Designing a nanobody against an RNA polymerase sigma subunit

This site posed a problem of mixed chemistry: its helices placed nonpolar side chains among glutamates and arginines, so a binder had to cover greasy surface while accommodating both kinds of charge. The target was RNA polymerase subunit sigma from Actinomycetota, possibly just one domain of it, and the binder was a 112-residue nanobody. All structures and binding outcomes here came from computation rather than measurement.

Target sequence: MARRDPGSEGAEGFVRRLCVDHGDAVFGWALTRFGDRRDAEEVVAETMVRAWRGHAQFDPERGSERAWVFGIARNTAVDHFRRGRSHLRLVSDSEMSEEVVTDDSVERIAEATLVRDALEVVSDLHREVLVLAHYGGMTVQEIAARLGVPTGTVKSRLYYAMRSLRAALEERGILR

Starting nanobody: EVQLVESGGGLVQAGGSLRLSCVASGIDFDEYFMAWYRQPPGNERDWVATILGSIPMYADSVKGRFTVSRDNAKNTLYLQMNSLEPEDTATYYCWDYETGIWGQGTLVTVSS

Predicted complex (target, then binder):
Amino acid sequence: MARRDPGSEGAEGFVRRLCVDHGDAVFGWALTRFGDRRDAEEVVAETMVRAWRGHAQFDPERGSERAWVFGIARNTAVDHFRRGRSHLRLVSDSEMSEEVVTDDSVERIAEATLVRDALEVVSDLHREVLVLAHYGGMTVQEIAARLGVPTGTVKSRLYYAMRSLRAALEERGILR
Amino acid sequence: EVQLVESGGGLVQAGGSLRLSCVASGIDFDEYFMAWYRQPPGNERDWVATILGSIPMYADSVKGRFTVSRDNAKNTLYLQMNSLEPEDTATYYCWDYETGIWGQGTLVTVSS
């Protein structure tokens, strides 16, 4: 039984299934990128809004439902970072002391926070390519198409952007 | 052209309830996606709830206490808030996904 019959089900039924089948995976993925549950929750919600609007574009002949949803999630994460940079802001004193989690989740969340903070201090040009690569999961070719520049330009920008990011992380973390 | 107007805020005791409304104008509400956000004093706006058709989605902090709903005939989005806590004190905004337009906000104050 193929789940490809959206005409009989409509957009709402399709998206309800996506929420059930893929919502937790999108949430977990976004949590590792943002290190903040509120950001991850918002990314899931916006992903499902976009999936609803674009449901007629899904073609099971071209790829799996999961791959399609994650394509939307990656673009949503990029847009969320760009719009939500004001959310990357102030850590309140009350939040610093209260939530104890497992060692693995604490380490993963701490790393995401360090990357996010470091991205705020690199140049706009470097941040642009790093955000597309990190949050968007884009290849050099995809970034080149998105920005309208040659792939060689993207490679060069990523090289220097990664050096800037590493320097920022060293200042904030324990690297070297 | 698109305009969002929130109402229903006020002062309420902890454990109490309020119902917020957001009336949208200038749009065909049937294809319109909206969300509730809140901004606690001195803090950034946080996502609260979104509704897609009849599918509600909630932030964990409000799940089980808040209910989002819509009435397409009235172009109105609702937020029923029950079991209110002082931490729910915020200005509540509705937001349109397509245009990026915010309403003016309605203040909710929950006293102990």

Residues are numbered sequentially along each chain, not by an antibody scheme. Mutations always refer to the binder, and each trial was compared with the parent sequence, meaning the best design up to that point.

Trial 1. T50D+I55R, both in CDR2, was predicted to diminish binding sharply. Ile55 had rested against target Glu12, Val15 and Arg16, while Thr50 had only grazed target Ala45 and Val49. The variant had no reliable pose, but an arginine beside Arg16 and a carboxylate beside nonpolar residues were both plausible liabilities.

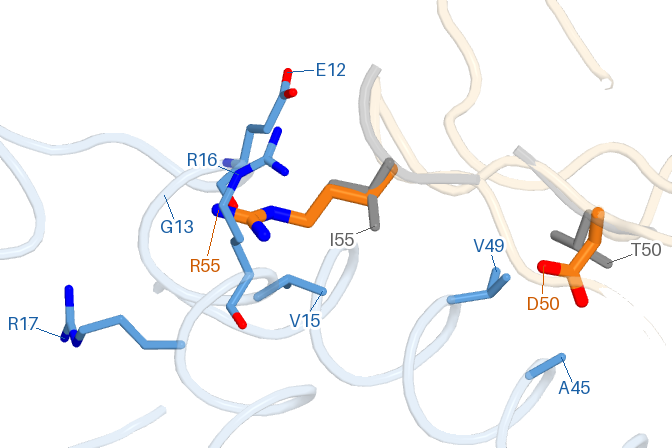
T50D+I55R laid onto the parent's pose near target Val15, Arg16, Ala45 and Val49, with old side chains gray, new ones orange and target residues blue. Here and below, any dashes link polar atoms that lie close in one sampled model; the discussion ignores those that don't recur across predictions.

Trial 2. S54H+E98Y ranked far lower. In CDR2, Ser54 had hydrogen-bonded to target Glu12 and Arg16, and histidine kept only Glu12. In CDR3, tyrosine gave up Glu98's salt bridge to target Arg53. The pose shifted, and framework Glu44 lost its salt bridge to target Arg89, so the cost may have been spread across the interface.

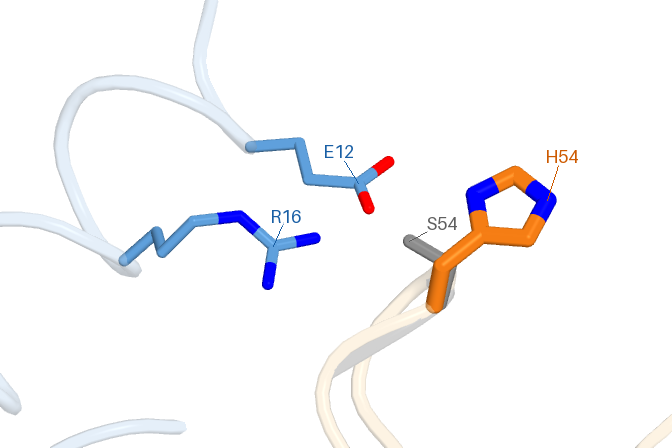
S54H beside target Glu12 and Arg16.

Trial 3. With L52F+Y97F, predicted binding fell steeply. Leu52 in CDR2 had nestled against target Met48, Val49 and Trp52, and Tyr97 in CDR3 against target Glu46 and Val49. No convincing pose emerged. A phenyl ring may have crowded the leucine's space, or the tyrosine hydroxyl may have mattered.

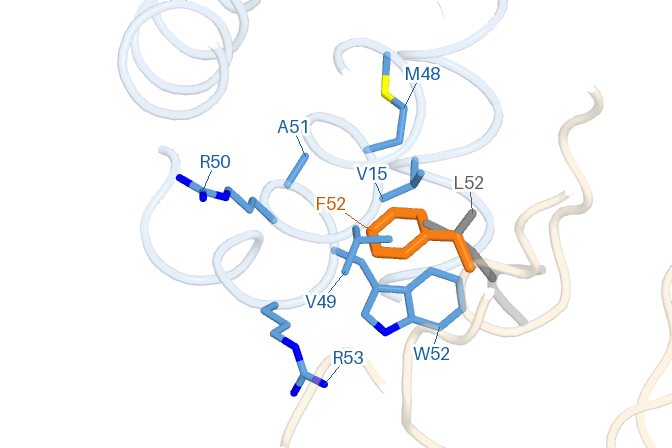
L52F superimposed on the parent's pose near target Met48, Val49 and Trp52.

Trial 4. The CDR2 pair G53Q+I55E ranked much lower. Gly53 had lightly touched target Glu12 and Trp52, and the variant could not be placed with confidence. Glutamate at 55 would have put like charge near Glu12 and removed nonpolar cover from target Val15, though the glutamine could also have contributed.

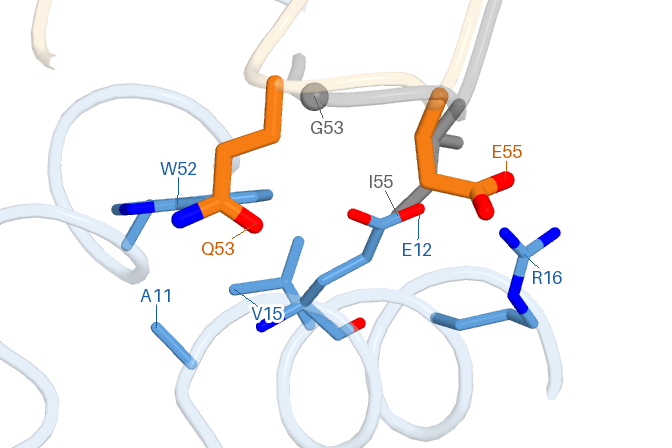
G53Q+I55E laid onto the parent's pose near target Glu12, Val15, Arg16 and Trp52.

Trial 5. Y97K+E98Q was predicted to diminish binding greatly, and it yielded no dependable pose. The pair removed both the ring lying on target Val49 and the acid paired with target Arg53. It also made CDR3 more positive near that arginine, which may have been unfavorable.

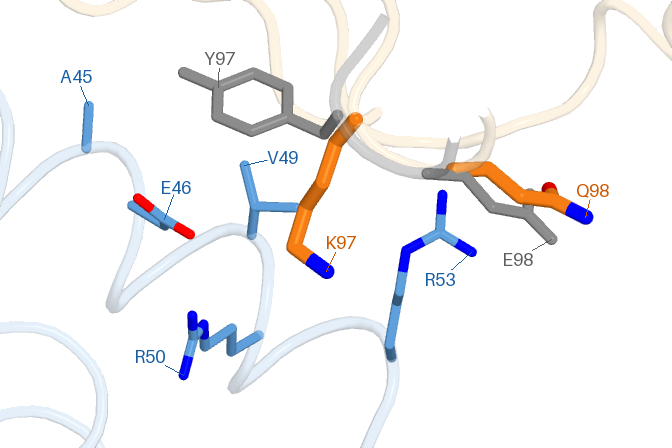
Y97K+E98Q overlaid on the parent's pose near target Glu46, Val49 and Arg53.

Trial 6. F33K+Y97P also ranked far below the parent sequence. Phe33 in CDR1 had covered target Val49, Trp52 and Arg53, so two rings bordering Val49 disappeared together. With no trustworthy pose, the cause stayed uncertain, but lysine seemed a poor match for nonpolar surface next to an arginine.

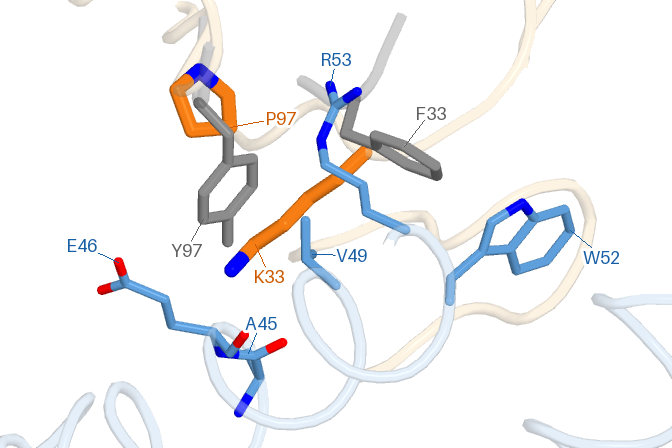
F33K+Y97P laid onto the parent's pose near target Val49, Trp52 and Arg53.

Trial 7. I55M+E98D was predicted to boost binding and became the parent sequence. Met55 kept the packing against target Glu12, Val15 and Arg16 and added a backbone hydrogen bond to Glu12, while Asp98 preserved the salt bridge to target Arg53. Binder Tyr37 gained a hydrogen bond to target Arg85, although the links from binder Glu44 to Arg89 and binder Ser54 to Arg16 were lost. Flexible methionine may have settled better against the helix, but neither mutation was tested alone.

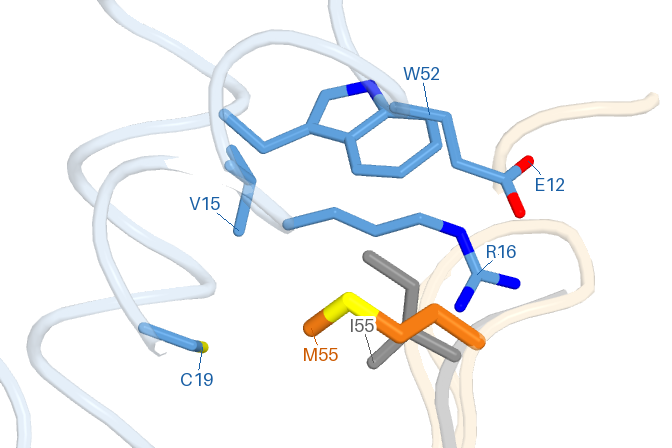
I55M beside target Glu12, Val15, Arg16 and Cys19.

Trial 8. M57L+Y97V ranked far lower. Met57 in CDR2 had spanned target Val44, Ala45 and Met48, whereas leucine reached only Ala45. Valine at 97 merely brushed the surface that tyrosine had covered. Binder Met55 also stopped packing against target Glu12, and Tyr37 lost its new hydrogen bond. Thinner packing was a likely cause.

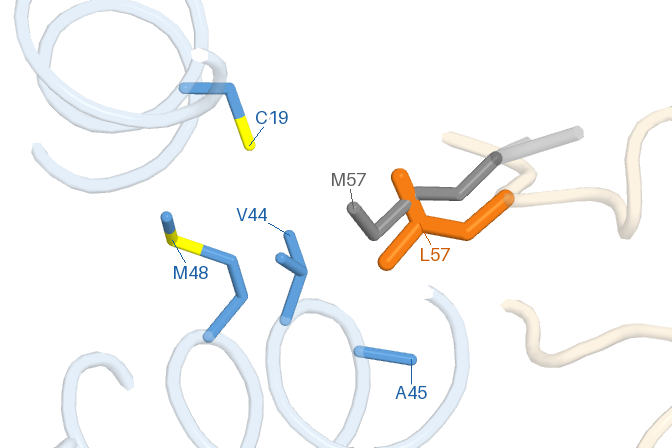
M57L near target Val44, Ala45 and Met48.

Trial 9. L52F+D98Q was predicted to diminish binding severely and gave no credible pose. Phe52 had now appeared in two such variants with different partners, which suggested too little room beside target Met48 and Trp52. Still, losing the charge that paired with target Arg53 was a competing explanation.

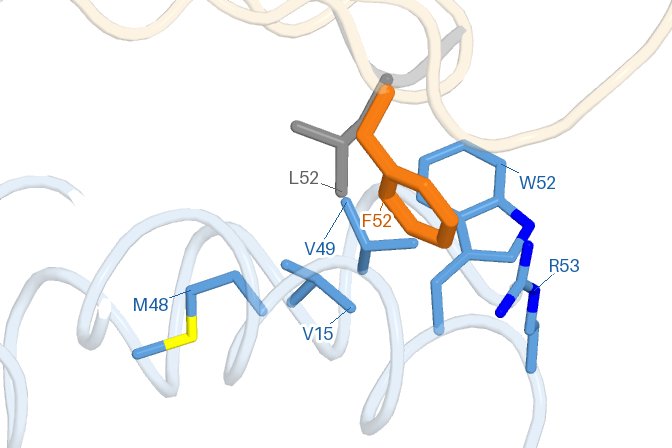
L52F overlaid on the parent's pose near target Met48, Val49 and Trp52.

Trial 10. E31D+F33P, both in CDR1, ranked higher and was carried into the parent sequence. Pro33 still lay against target Val49 and Trp52 but no longer against Arg53, which now hydrogen-bonded to binder Tyr32. Position 31 went from grazing Trp52 to sitting near the like charge of target Glu12. Asp98 lost its salt bridge, Tyr97 its packing on target Glu46, and Tyr37 its bond to target Arg85. These contacts did not readily explain the gain, though proline may have steadied the loop.

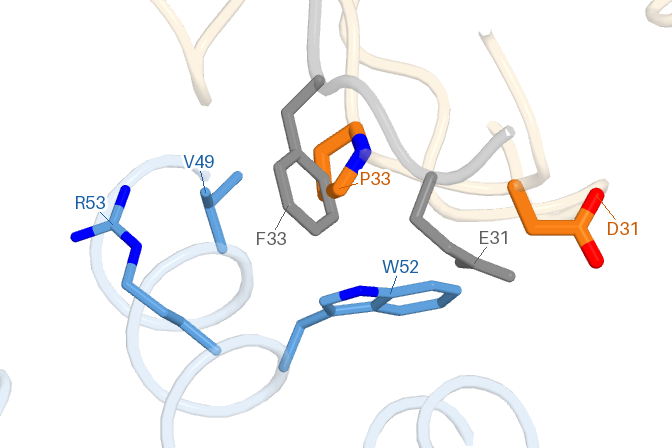
E31D+F33P near target Val49, Trp52 and Arg53.

Trial 11. For S54M+Y97E, the ranking dropped a long way. Met54 retained only the backbone hydrogen bond to target Glu12. Glu97 formed salt bridges with target Arg50 and Arg53, but it left Val49 and approached the like-charged Glu46. The new ion pairs apparently could not offset the lost packing and hydrogen bonds.

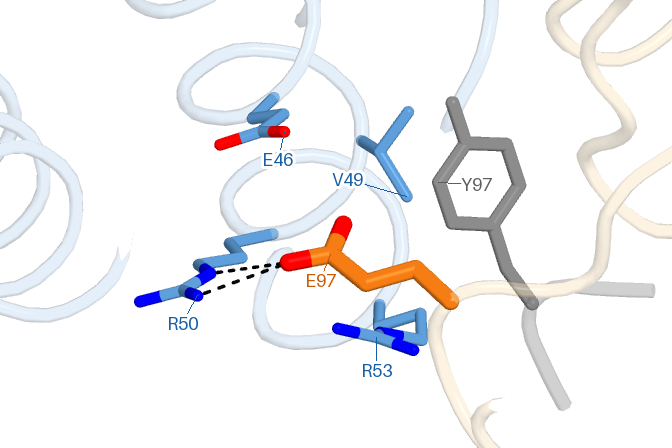
Y97E among target Glu46, Val49, Arg50 and Arg53.

Trial 12. D31S+Y32I left predicted binding essentially unchanged, so the parent sequence stayed. Serine removed the like charge near target Glu12, while isoleucine abandoned Tyr32's packing on target Trp52 and hydrogen bond to Arg53. Asp98 regained its salt bridge to Arg53, so gains and losses may have cancelled.

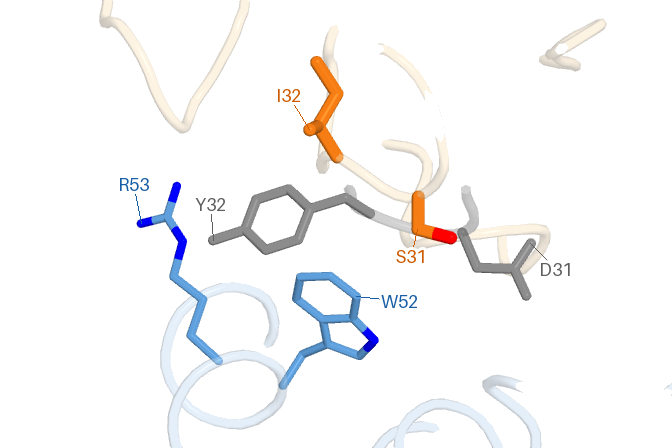
D31S+Y32I near target Trp52 and Arg53.

Trial 13. D31E+P33I ranked lower, despite several added contacts. Glu31 made a backbone hydrogen bond to target Arg53, Ile33 packed on that arginine as well as Val49 and Trp52, and binder Glu44 and Asp98 recovered their salt bridges. However, Tyr32 lost its hydrogen bond, and Met57 left target Cys19 and Val44. The result fitted a preference for proline at 33 without isolating it.

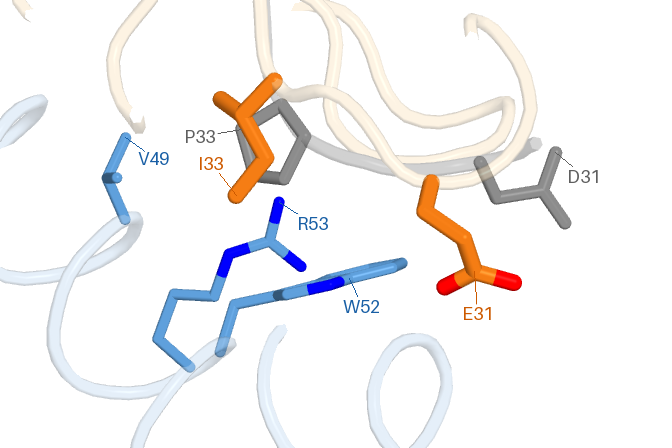
D31E+P33I near target Val49, Trp52 and Arg53.

Trial 14. Y32Q+G53V ranked about level with the parent sequence and was not kept. Gln32 made no lasting contact, but Val53 packed against target Glu12 and Trp52, which glycine had hardly reached. Binder Leu52 traded target Met48 for Val15, both CDR2 methionines left target Cys19, and Asp98 again paired with Arg53. Contacts seemed to be redistributed without net benefit.

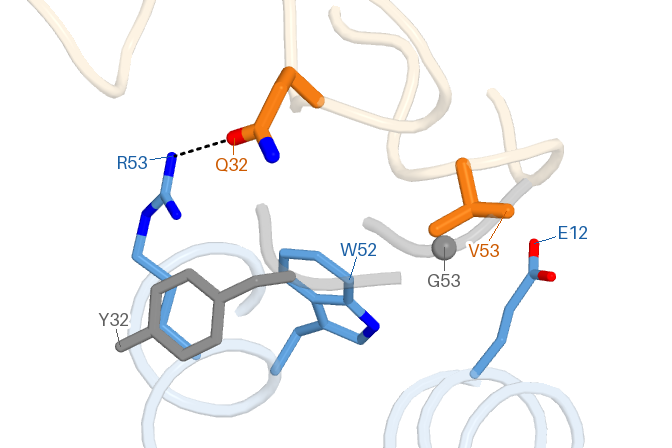
Y32Q+G53V near target Glu12, Trp52 and Arg53.

Trial 15. Y32S+M57W was predicted to diminish binding. Ser32 lost the tyrosine's contacts, and Trp57 kept target Cys19, Ala45 and Met48 but not Val44. Binder Pro33, Leu52 and Met55 each lost some packing too. Since other replacements of Tyr32 had been tolerated, the bulky indole was the likelier cause.

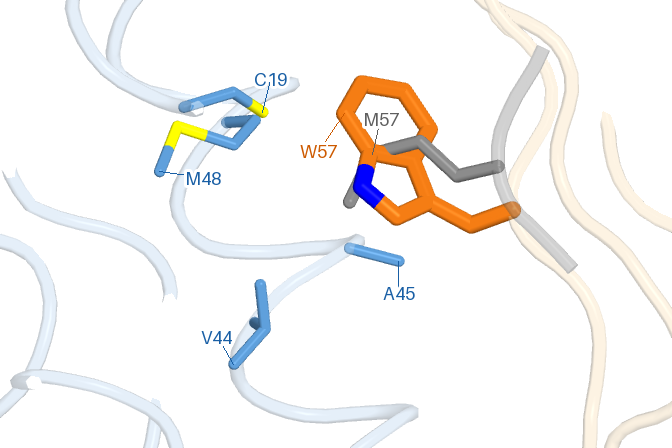
M57W beside target Cys19, Val44, Ala45 and Met48.

Trial 16. L52I+M57L made no clear difference to the ranking, and the parent sequence was retained. Ile52 matched leucine's contacts with target Met48, Val49 and Trp52, while Leu57 held Ala45 and Met48 but gave up Cys19 and Val44. Similar-sized aliphatic residues seemed acceptable here, which pointed toward Y97V as the main problem in trial 8, albeit in a different parent.

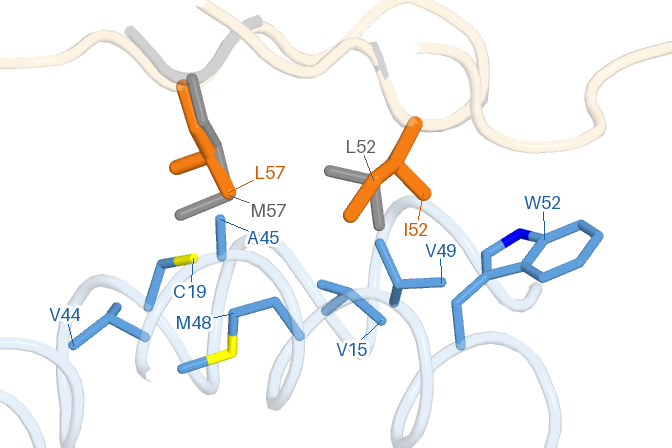
L52I+M57L near target Cys19, Ala45, Met48, Val49 and Trp52.

Trial 17. T50W+Y97W ranked far lower and produced no reliable pose. Thr50 and Tyr97 had both bordered target Val49, so two large indoles may have crowded the same stretch of helix.

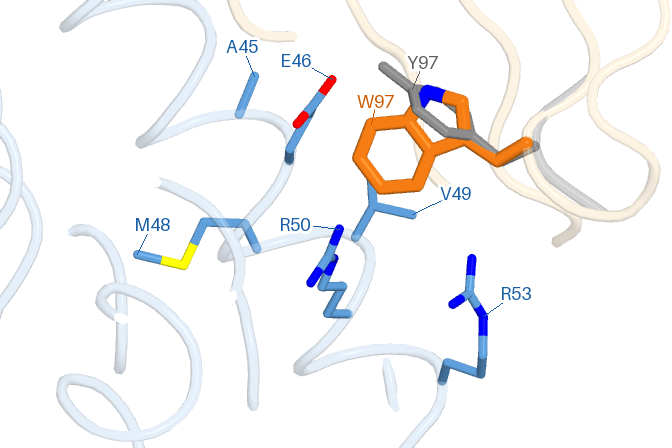
Y97W laid onto the parent's pose near target Glu46, Val49 and Arg53.

The best design overall came from trial 10 and carried E31D+F33P+I55M+E98D. It ranked far higher than the starting nanobody, and its interface was modelled with confidence.

Final nanobody: EVQLVESGGGLVQAGGSLRLSCVASGIDFDDYPMAWYRQPPGNERDWVATILGSMPMYADSVKGRFTVSRDNAKNTLYLQMNSLEPEDTATYYCWDYDTGIWGQGTLVTVSS

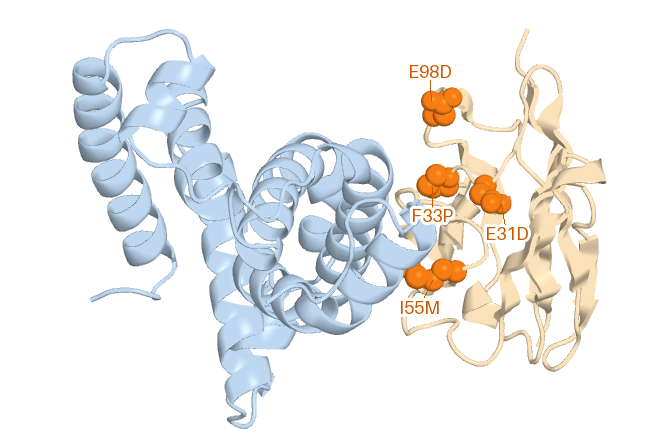
The final complex, with the target pale blue, the binder pale orange and side chains differing from the start shown as orange spheres.

The predictions favored moderately sized nonpolar side chains over the target's greasy patch: Pro33 and Leu52 or Ile52 against Val49 and Trp52, Met55 against Val15 and Cys19, and Met57 or Leu57 against Ala45 and Met48. They also favored keeping Tyr97 on target Val49. Every variant that replaced it ranked far lower, although each carried a second mutation.

Around that patch, the favored design used Ser54 to hydrogen-bond with target Glu12 and Arg16, and kept an acid at 98, though its salt bridge came and went. Framework residues that were never varied also carried the interface, with Tyr37 and Trp47 on target Glu42 and Asp46 paired with target Arg38. Positions 31 and 32 appeared more forgiving.

As far as paired mutations could show, the predictions argued against large rings at binder positions 50, 52 and 57, charges at 33, 50, 55 and 97, and bulkier residues at 54. Extra salt bridges were not enough to lift a design that gave up nonpolar packing.